Target, a Brix domain-containing protein from Acidianus: MEEEKIARLLINLFPPQEKENLNIFVHKNEFIVINADLSNKKIRKYKGKVIKSKIVFSSERGPQLSINTRHIKNTLMPNKIGEFKEYSVWTSSNNKEPFILPLYELVKE

Starting nanobody, numbered sequentially along the chain: QVQLQESGGGLVQAGGSLRLSCAASGSISDDDVVTWYRQAPGKQREWVATMFSADNFNYASSVEGRFTLSRDNAKNTVYLQMNSLKPEDTAVYYCNLITEDGEYWGQGTQVTVSS

Structure prediction before any mutation:
Amino acid sequence: MEEEKIARLLINLFPPQEKENLNIFVHKNEFIVINADLSNKKIRKYKGKVIKSKIVFSSERGPQLSINTRHIKNTLMPNKIGEFKEYSVWTSSNNKEPFILPLYELVKE
Amino acid sequence: QVQLQESGGGLVQAGGSLRLSCAASGSISDDDVVTWYRQAPGKQREWVATMFSADNFNYASSVEGRFTLSRDNAKNTVYLQMNSLKPEDTAVYYCNLITEDGEYWGQGTQVTVSS
Repeated sequence: MEEEKIARLLINLFPPQEKENLNIFVHKNEFIVINADLSNKKIRKYKGKVIKSKIVFSSERGPQLSINTRHIKNTLMPNKIGEFKEYSVWTSSNNKEPFILPLYELVKE
Repeated sequence: QVQLQESGGGLVQAGGSLRLSCAASGSISDDDVVTWYRQAPGKQREWVATMFSADNFNYASSVEGRFTLSRDNAKNTVYLQMNSLKPEDTAVYYCNLITEDGEYWGQGTQVTVSS
């Protein structure tokens, strides 16, 4: 699956209020999503994989979830904002501050 | 259809180690996702660790640094190495496999950590 298609699925998976907070890192079929609500200083990290018709992911402390891609409305288009290590980096078209992403959270040991 | 069998549980003193195995009746692909859960008596089932691929793991904070996932593709087996065990690690441990075709569970293996 193309990395842009994966980014699009992920952006449209989250509630409308959260979409502008999303920074998505994709490599092949694996991903990291950073949901950064900077106004409330609230950051969540999700890690997962796309297995053909399923998205399997978890947050750091949450249970693993599995969602069928058929049920995701692909209304919002992603915007590619760069590269980081082996990842392509994507955000919603509404993200106003793509370069203040907590990218350093991904490099913690 | 895949069948999973956990093994390697038992009684161990605090500070000790155990290695749990999750053996699959068929091949485990690098596209498959293997997850360990545990459940102590009277508690809800708790997520422990997930293997998204041979190089991509996620651990619950309560076990990070003590538990390590690995796999042996020739044996269709995923391992959970549990070090520095504590009495609060006492639980039945369950293996979960998610494939393109479905989700599969093992029967569980008991781990008991004495003080």

All structures and binding effects described here are computed predictions, not measurements.

## Candidate 1: N58W

The starting design is the first template, the best design so far. N58W replaces its CDR2 residue Asn58, which lies against target Lys47 and hydrogen-bonds to target Ser58. Predicted binding outlook: likely negative, so the template stays. No reliable binding pose emerges, perhaps because the indole is too bulky and cannot reproduce the amide's bonding.

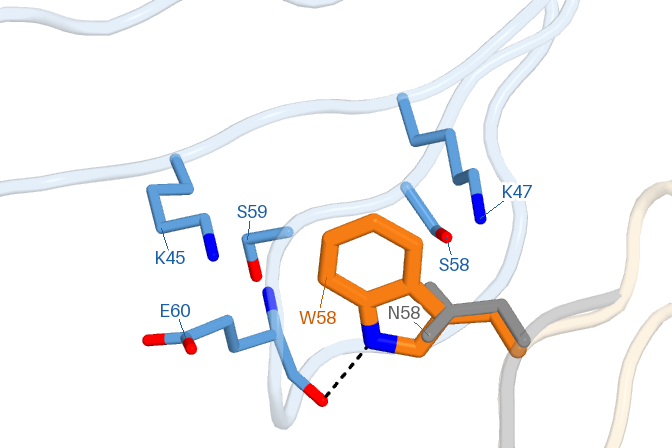
N58W near target Lys47 and Ser58, with the old side chain gray, the new one orange and target residues blue. Throughout, dashed lines are the polar contacts of just the one model drawn; only those that persist from model to model count as bonds in the text.

## Candidate 2: D31L

CDR1 Asp31 only grazes target Asn29, Lys49 and Ile51. In the model, D31L seems favorable to binding, and this candidate becomes the template.

Leu31 merely brushes Lys49. Binder Asp32 now rests on Ile51, but binder Asp30 and Asn56 lose hydrogen bonds to target Lys49 and Lys47, respectively, and binder Arg71 approaches the like-charged Lys49. These mixed shifts do not clearly explain the gain.

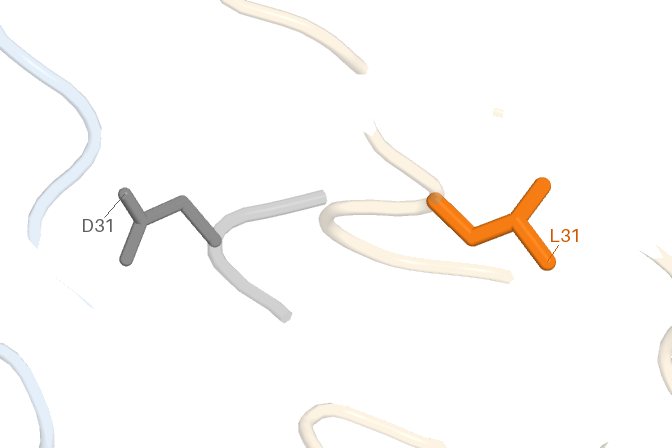
D31L with the old binder overlaid on the new pose and no target residue close enough to draw.

## Candidate 3: N56F

CDR2 Asn56 hydrogen-bonds to target Glu30 and the Gly48 backbone. What N56F produces is much tighter predicted binding, and it is carried forward.

The ring packs against target Glu30, Ile32 and Lys47, and binder Phe52 gains contact with Lys49. Binder Arg71 leaves Lys49, while binder Glu64 loses a salt bridge to target Arg61. Covering Ile32 and the hydrocarbon stems of two charged residues probably outweighs the lost polar bonds.

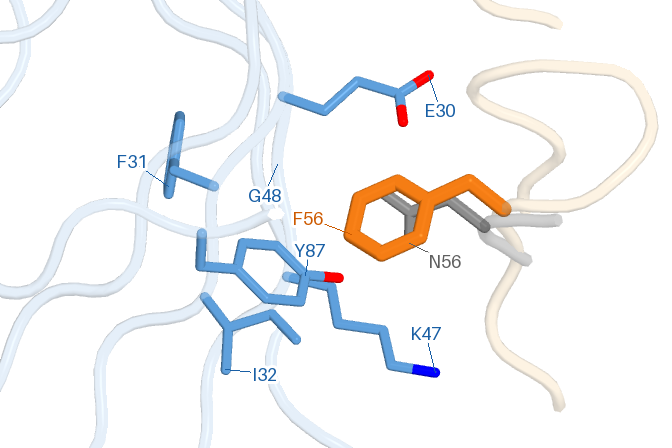
N56F among target Glu30, Ile32, Lys47 and Gly48.

## Candidate 4: D32N, F56Y, N58T

CDR1 Asp32 touches target Ile51 and makes a backbone hydrogen bond with Lys49. Binder Phe56 covers target Glu30, Ile32 and Lys47, while binder Asn58 meets Lys47 and bonds to Ser58's side chain and backbone. Together, the mutations are predicted to weaken binding sharply and are dropped. The pose becomes uncertain, and no single change can be blamed.

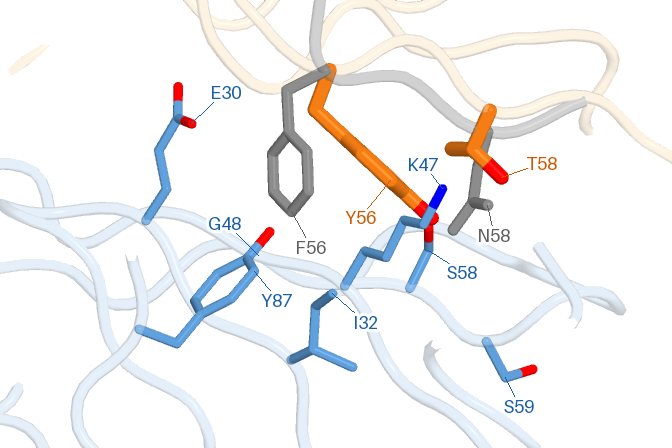
F56Y and N58T overlaid on the earlier pose, near target Glu30, Ile32, Lys47 and Ser58.

## Candidate 5: D32I

D32I changes only binder Asp32, beside target Lys49 and Ile51. It appears highly detrimental to predicted binding and is not kept. No dependable pose is found. Although isoleucine might suit Ile51, aspartate may support the loop's shape or complement the nearby lysine.

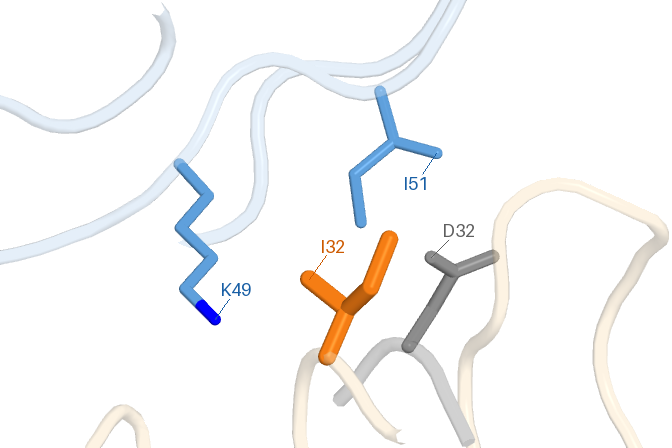
D32I beside target Lys49 and Ile51.

## Candidate 6: S53D

CDR2 Ser53 hydrogen-bonds to target Glu30. Predicted binding outlook for S53D: strongly negative, leaving the template unchanged. The model cannot settle on a pose, plausibly because a hydrogen-bond donor gives way to a carboxylate that repels Glu30.

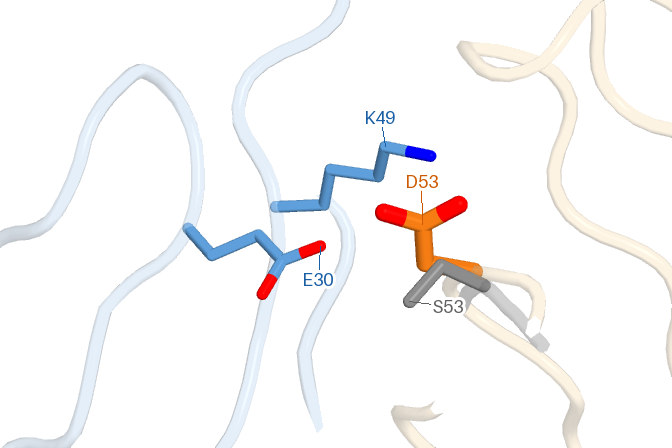
S53D near target Glu30 and Lys49.

## Candidate 7: F56Q

Binder Phe56 lies across target Glu30, Ile32 and Lys47. Placed in the template, F56Q seems very unfavorable to modelled binding, so phenylalanine stays.

Gln56 keeps the Lys47 contact and bonds to the target's Gly48 backbone, but leaves Glu30 and Ile32. The salt bridge from binder Glu64 to target Arg61 returns, while binder Asn96 loses a hydrogen bond to target Gln64. As with asparagine, an amide seems a poor substitute for the ring's nonpolar surface.

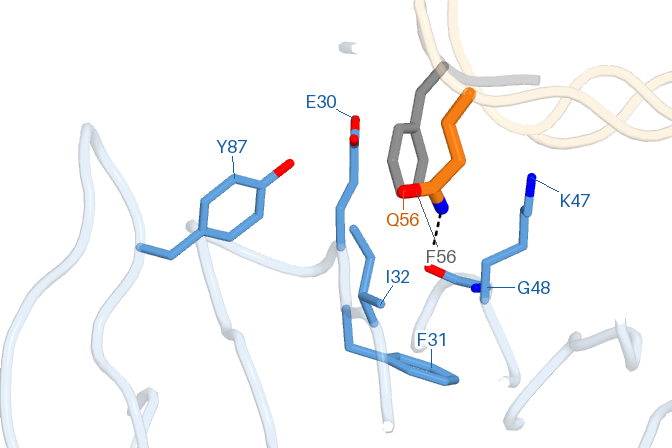
F56Q among target Glu30, Ile32, Lys47 and Gly48.

## Candidate 8: S53K

S53K puts a positive charge in place of the binder hydroxyl that bonds to target Glu30. The result is much weaker computed binding, and it is discarded. No convincing pose supports a salt bridge. With both charges disfavored, the site probably needs serine's small size.

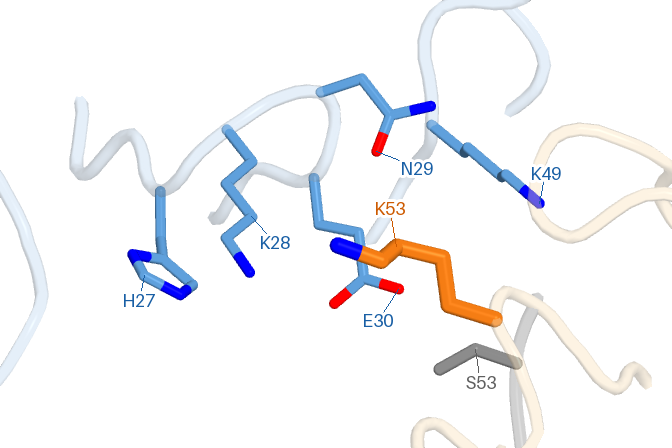
S53K overlaid on the earlier pose, near target Asn29, Glu30 and Lys49.

## Candidate 9: T35Y

CDR1 Thr35 sits against target Gln64 and hydrogen-bonds to it. T35Y is predicted to weaken binding greatly, and the template stands. The pose is unresolved; tyrosine retains a hydroxyl, but likely holds it too far out and crowds the site.

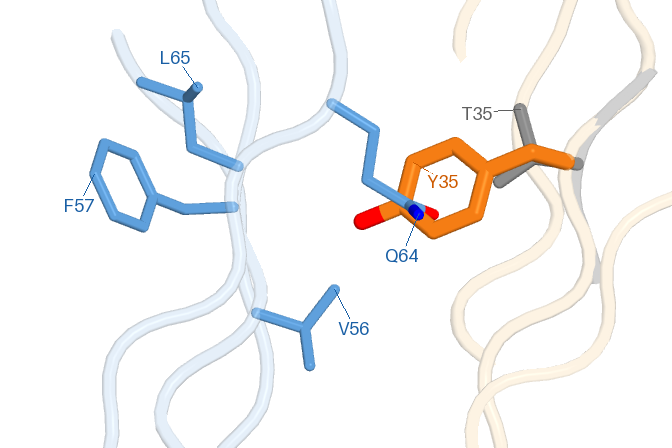
T35Y overlaid on the earlier pose, near target Val56, Phe57 and Gln64.

## Candidate 10: F52L

CDR2 Phe52 contacts target Lys47, Gly48, Lys49, Val56 and Phe57, with a backbone hydrogen bond to Lys49. F52L appears severely detrimental in the model and is set aside. No trustworthy pose remains, suggesting that branched leucine cannot replace a flat ring against these strands.

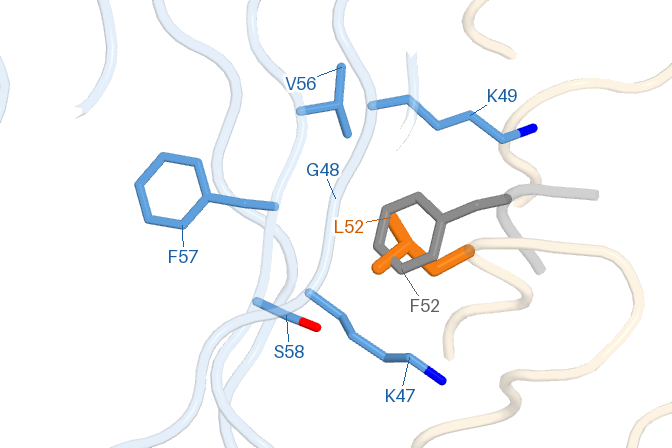
F52L amid target Lys47, Gly48, Lys49 and Val56.

## Candidate 11: E100W

CDR3 Glu100 leans on target Lys52 and hydrogen-bonds to the side chain and backbone of target Ser53. Predicted binding outlook for E100W: strongly negative, so Glu100 stays. The binder has no well-defined placement, possibly because tryptophan removes both hydrogen-bond acceptors and a negative charge from a lysine-rich stretch.

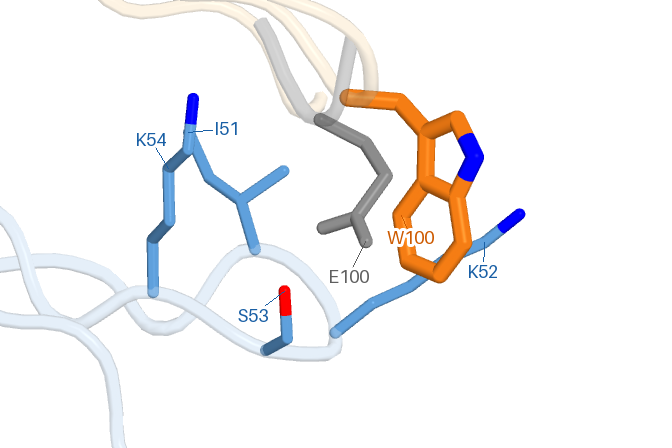
E100W overlaid on the earlier pose, near target Lys52, Ser53 and Lys54.

## Candidate 12: D101E

CDR3 Asp101 only skims target Lys54. D101E seems inconsequential for predicted binding and is not adopted. Glu101 makes no lasting target contact, consistent with a peripheral position where the charge is unchanged.

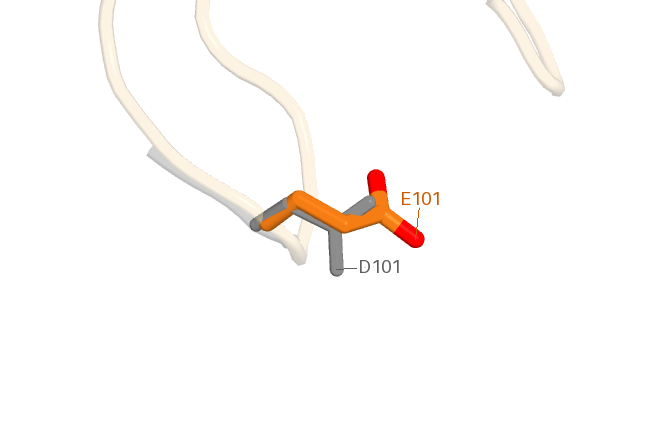
D101E, with no target residue close enough to draw.

## Candidate 13: D32L, T35S, S53K

Binder Asp32 contacts target Lys49 and Ile51, while binder Thr35 and Ser53 bond to target Gln64 and Glu30, respectively. The combination produces far weaker predicted binding and is dropped. No reliable pose is obtained. S53K alone was enough for that, so little is learned about the other two mutations.

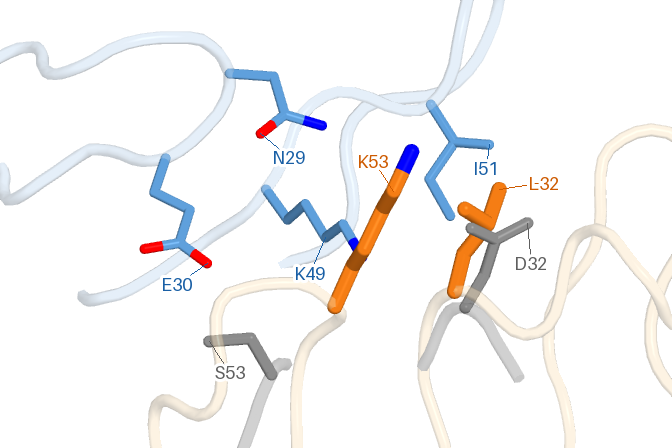
S53K and D32L overlaid on the earlier pose, near target Glu30, Lys49 and Ile51.

## Candidate 14: F56N, F57I, I98L

Binder Phe56 covers target Glu30, Ile32 and Lys47, and its neighbor Phe57 makes a backbone hydrogen bond with Lys47. CDR3 Ile98 rests on target Val56. These mutations are predicted to weaken binding substantially, and none is kept. The pose is uncertain. Undoing N56F probably contributes, but the effects cannot be separated.

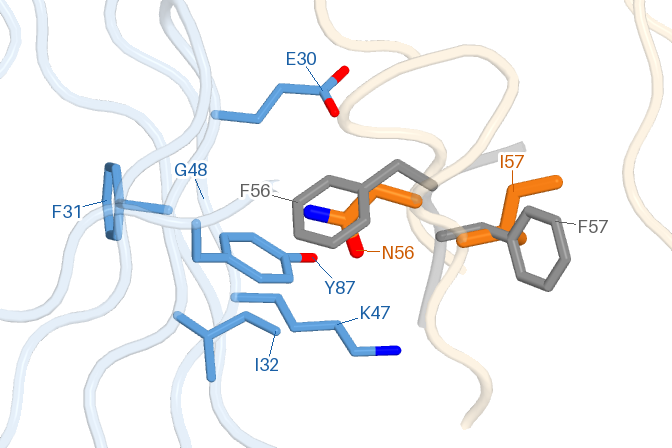
F56N and F57I overlaid on the earlier pose, near target Glu30, Ile32 and Lys47.

## Candidate 15: V33T, T35G, E100I

CDR1 Val33 touches target Val56, binder Thr35 bonds to target Gln64, and binder Glu100 engages target Lys52 and Ser53. The set appears very detrimental to computed binding, so the template holds. No credible pose results. Losing two hydrogen-bonding side chains while making a nonpolar contact more polar could explain this.

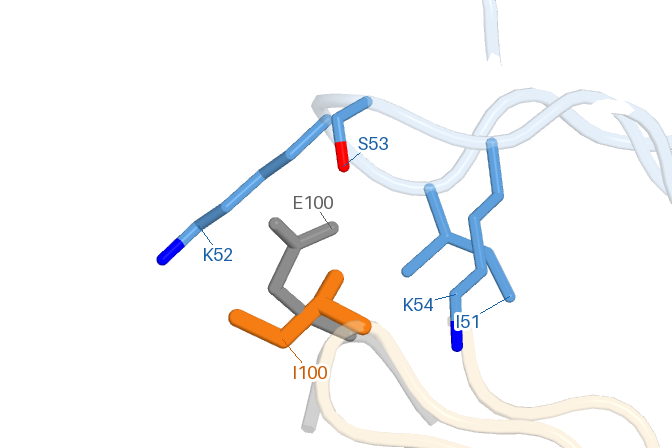
E100I overlaid on the earlier pose, near target Ile51, Lys52 and Ser53.

## Candidate 16: L31D, V33I, I98T

Binder Leu31 has no persistent target contact, while binder Val33 and Ile98 both lie on target Val56. Predicted binding outlook: likely positive, and all three mutations enter the template.

The restored Asp31 makes a backbone hydrogen bond with target Lys49. Ile33 spans target Lys49, Ile51 and Val56, while Thr98 only brushes Ile51 and Lys54. Binder Asp30 bonds to Lys49 again, Thr50 bonds to target Gln64, and framework Trp47 gains contact with target Ser58. Binder Asp32 loses both its contacts, and Thr35 no longer packs against Gln64.

Ile33 may fill the nonpolar patch better as residue 98 withdraws, though no mutation is isolated. Leucine at binder position 31 is evidently dispensable in this setting.

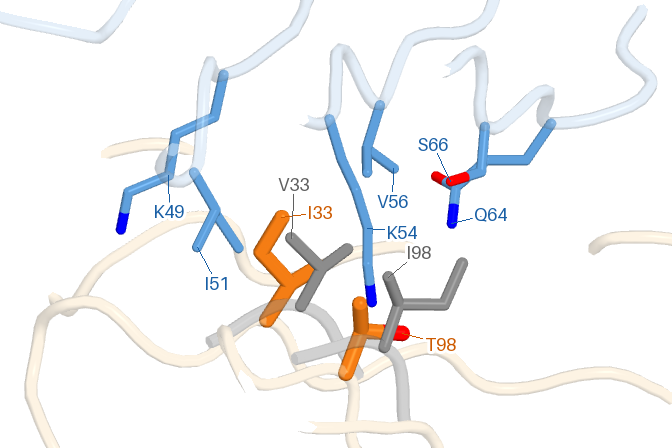
V33I and I98T near target Lys49, Ile51, Lys54 and Val56.

## Candidate 17: N58L

Binder Asn58 adjoins target Lys47 and bonds to both the side chain and backbone of target Ser58. N58L seems highly unfavorable to predicted binding and is not retained. The pose is again unresolved. Leucine is close to asparagine in size, so the lost hydrogen bonds, rather than bulk alone, may explain both this result and N58W.

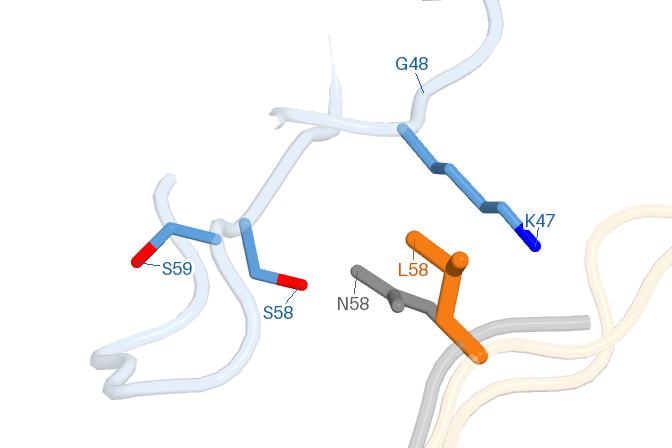
N58L overlaid on the earlier pose, near target Lys47 and Ser58.

## Candidate 18: G102Y

CDR3 Gly102 makes only glancing contact with target Lys54. What G102Y produces is essentially unaltered predicted binding, and the template stays. Tyr102 also just grazes Lys54, so its ring probably finds little to cover.

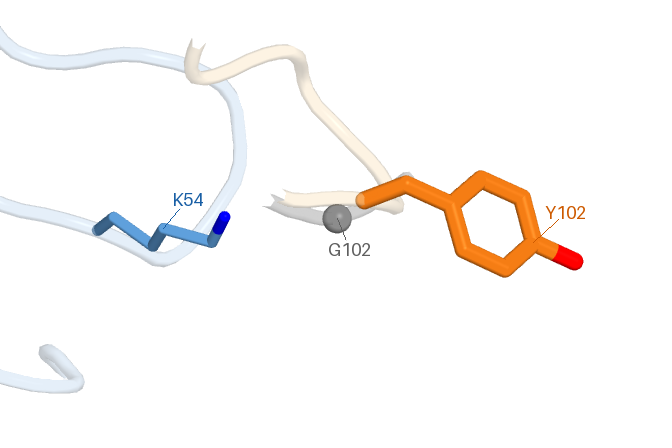
G102Y beside target Lys54.

## Candidate 19: F52W

Binder Phe52 packs against target Lys47, Gly48, Lys49 and Val56, keeping its backbone bond with Lys49. F52W is predicted to weaken binding severely and is dropped. No dependable pose appears. Since smaller leucine also fares badly, the site seems closely matched to a phenyl ring.

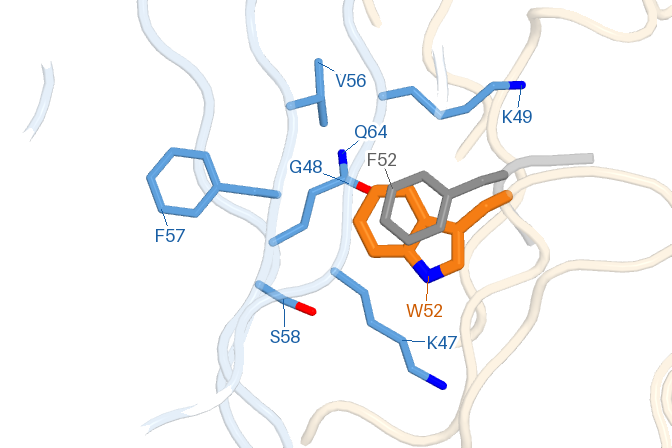
F52W amid target Lys47, Gly48, Lys49 and Val56.

## What the predictions favor

Candidate 16 is the best design overall, with a confidently modelled interface and far better predicted binding than the start. Its net mutations are V33I, N56F and I98T.

Final sequence: QVQLQESGGGLVQAGGSLRLSCAASGSISDDDIVTWYRQAPGKQREWVATMFSADFFNYASSVEGRFTLSRDNAKNTVYLQMNSLKPEDTAVYYCNLTTEDGEYWGQGTQVTVSS

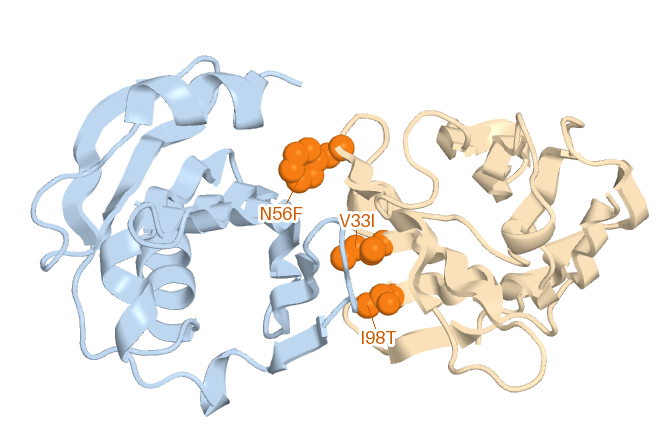
The final complex, with the target pale blue, the binder pale orange and side chains that differ from the start as orange spheres.

The predictions favor nonpolar cover for the target's strands: binder Phe56 over Glu30, Ile32 and Lys47, and binder Phe52 over Lys47 to Lys49 and Val56. Binder Ile33 on target Ile51 and Val56 fits this pattern, though it was only tested in combination.

Around that core, they favor compact polar side chains: binder Ser53 for target Glu30, Asn58 for target Ser58, and Thr35 for target Gln64, which Thr50 also bonds. Binder Asp32 and Glu100 are worth keeping near the target's lysines. Backbone hydrogen bonds to target Lys47 and Lys49, and contacts from framework Trp47 and Ser61 to the target loop around Glu60, complete the modelled interface.

The changes to avoid are resizing binder Phe52, putting an amide at 56, charging 53, and placing large or nonpolar residues at 32, 35, 58 or 100. Binder positions 101 and 102 tolerate the mutations tried but offer no predicted gain.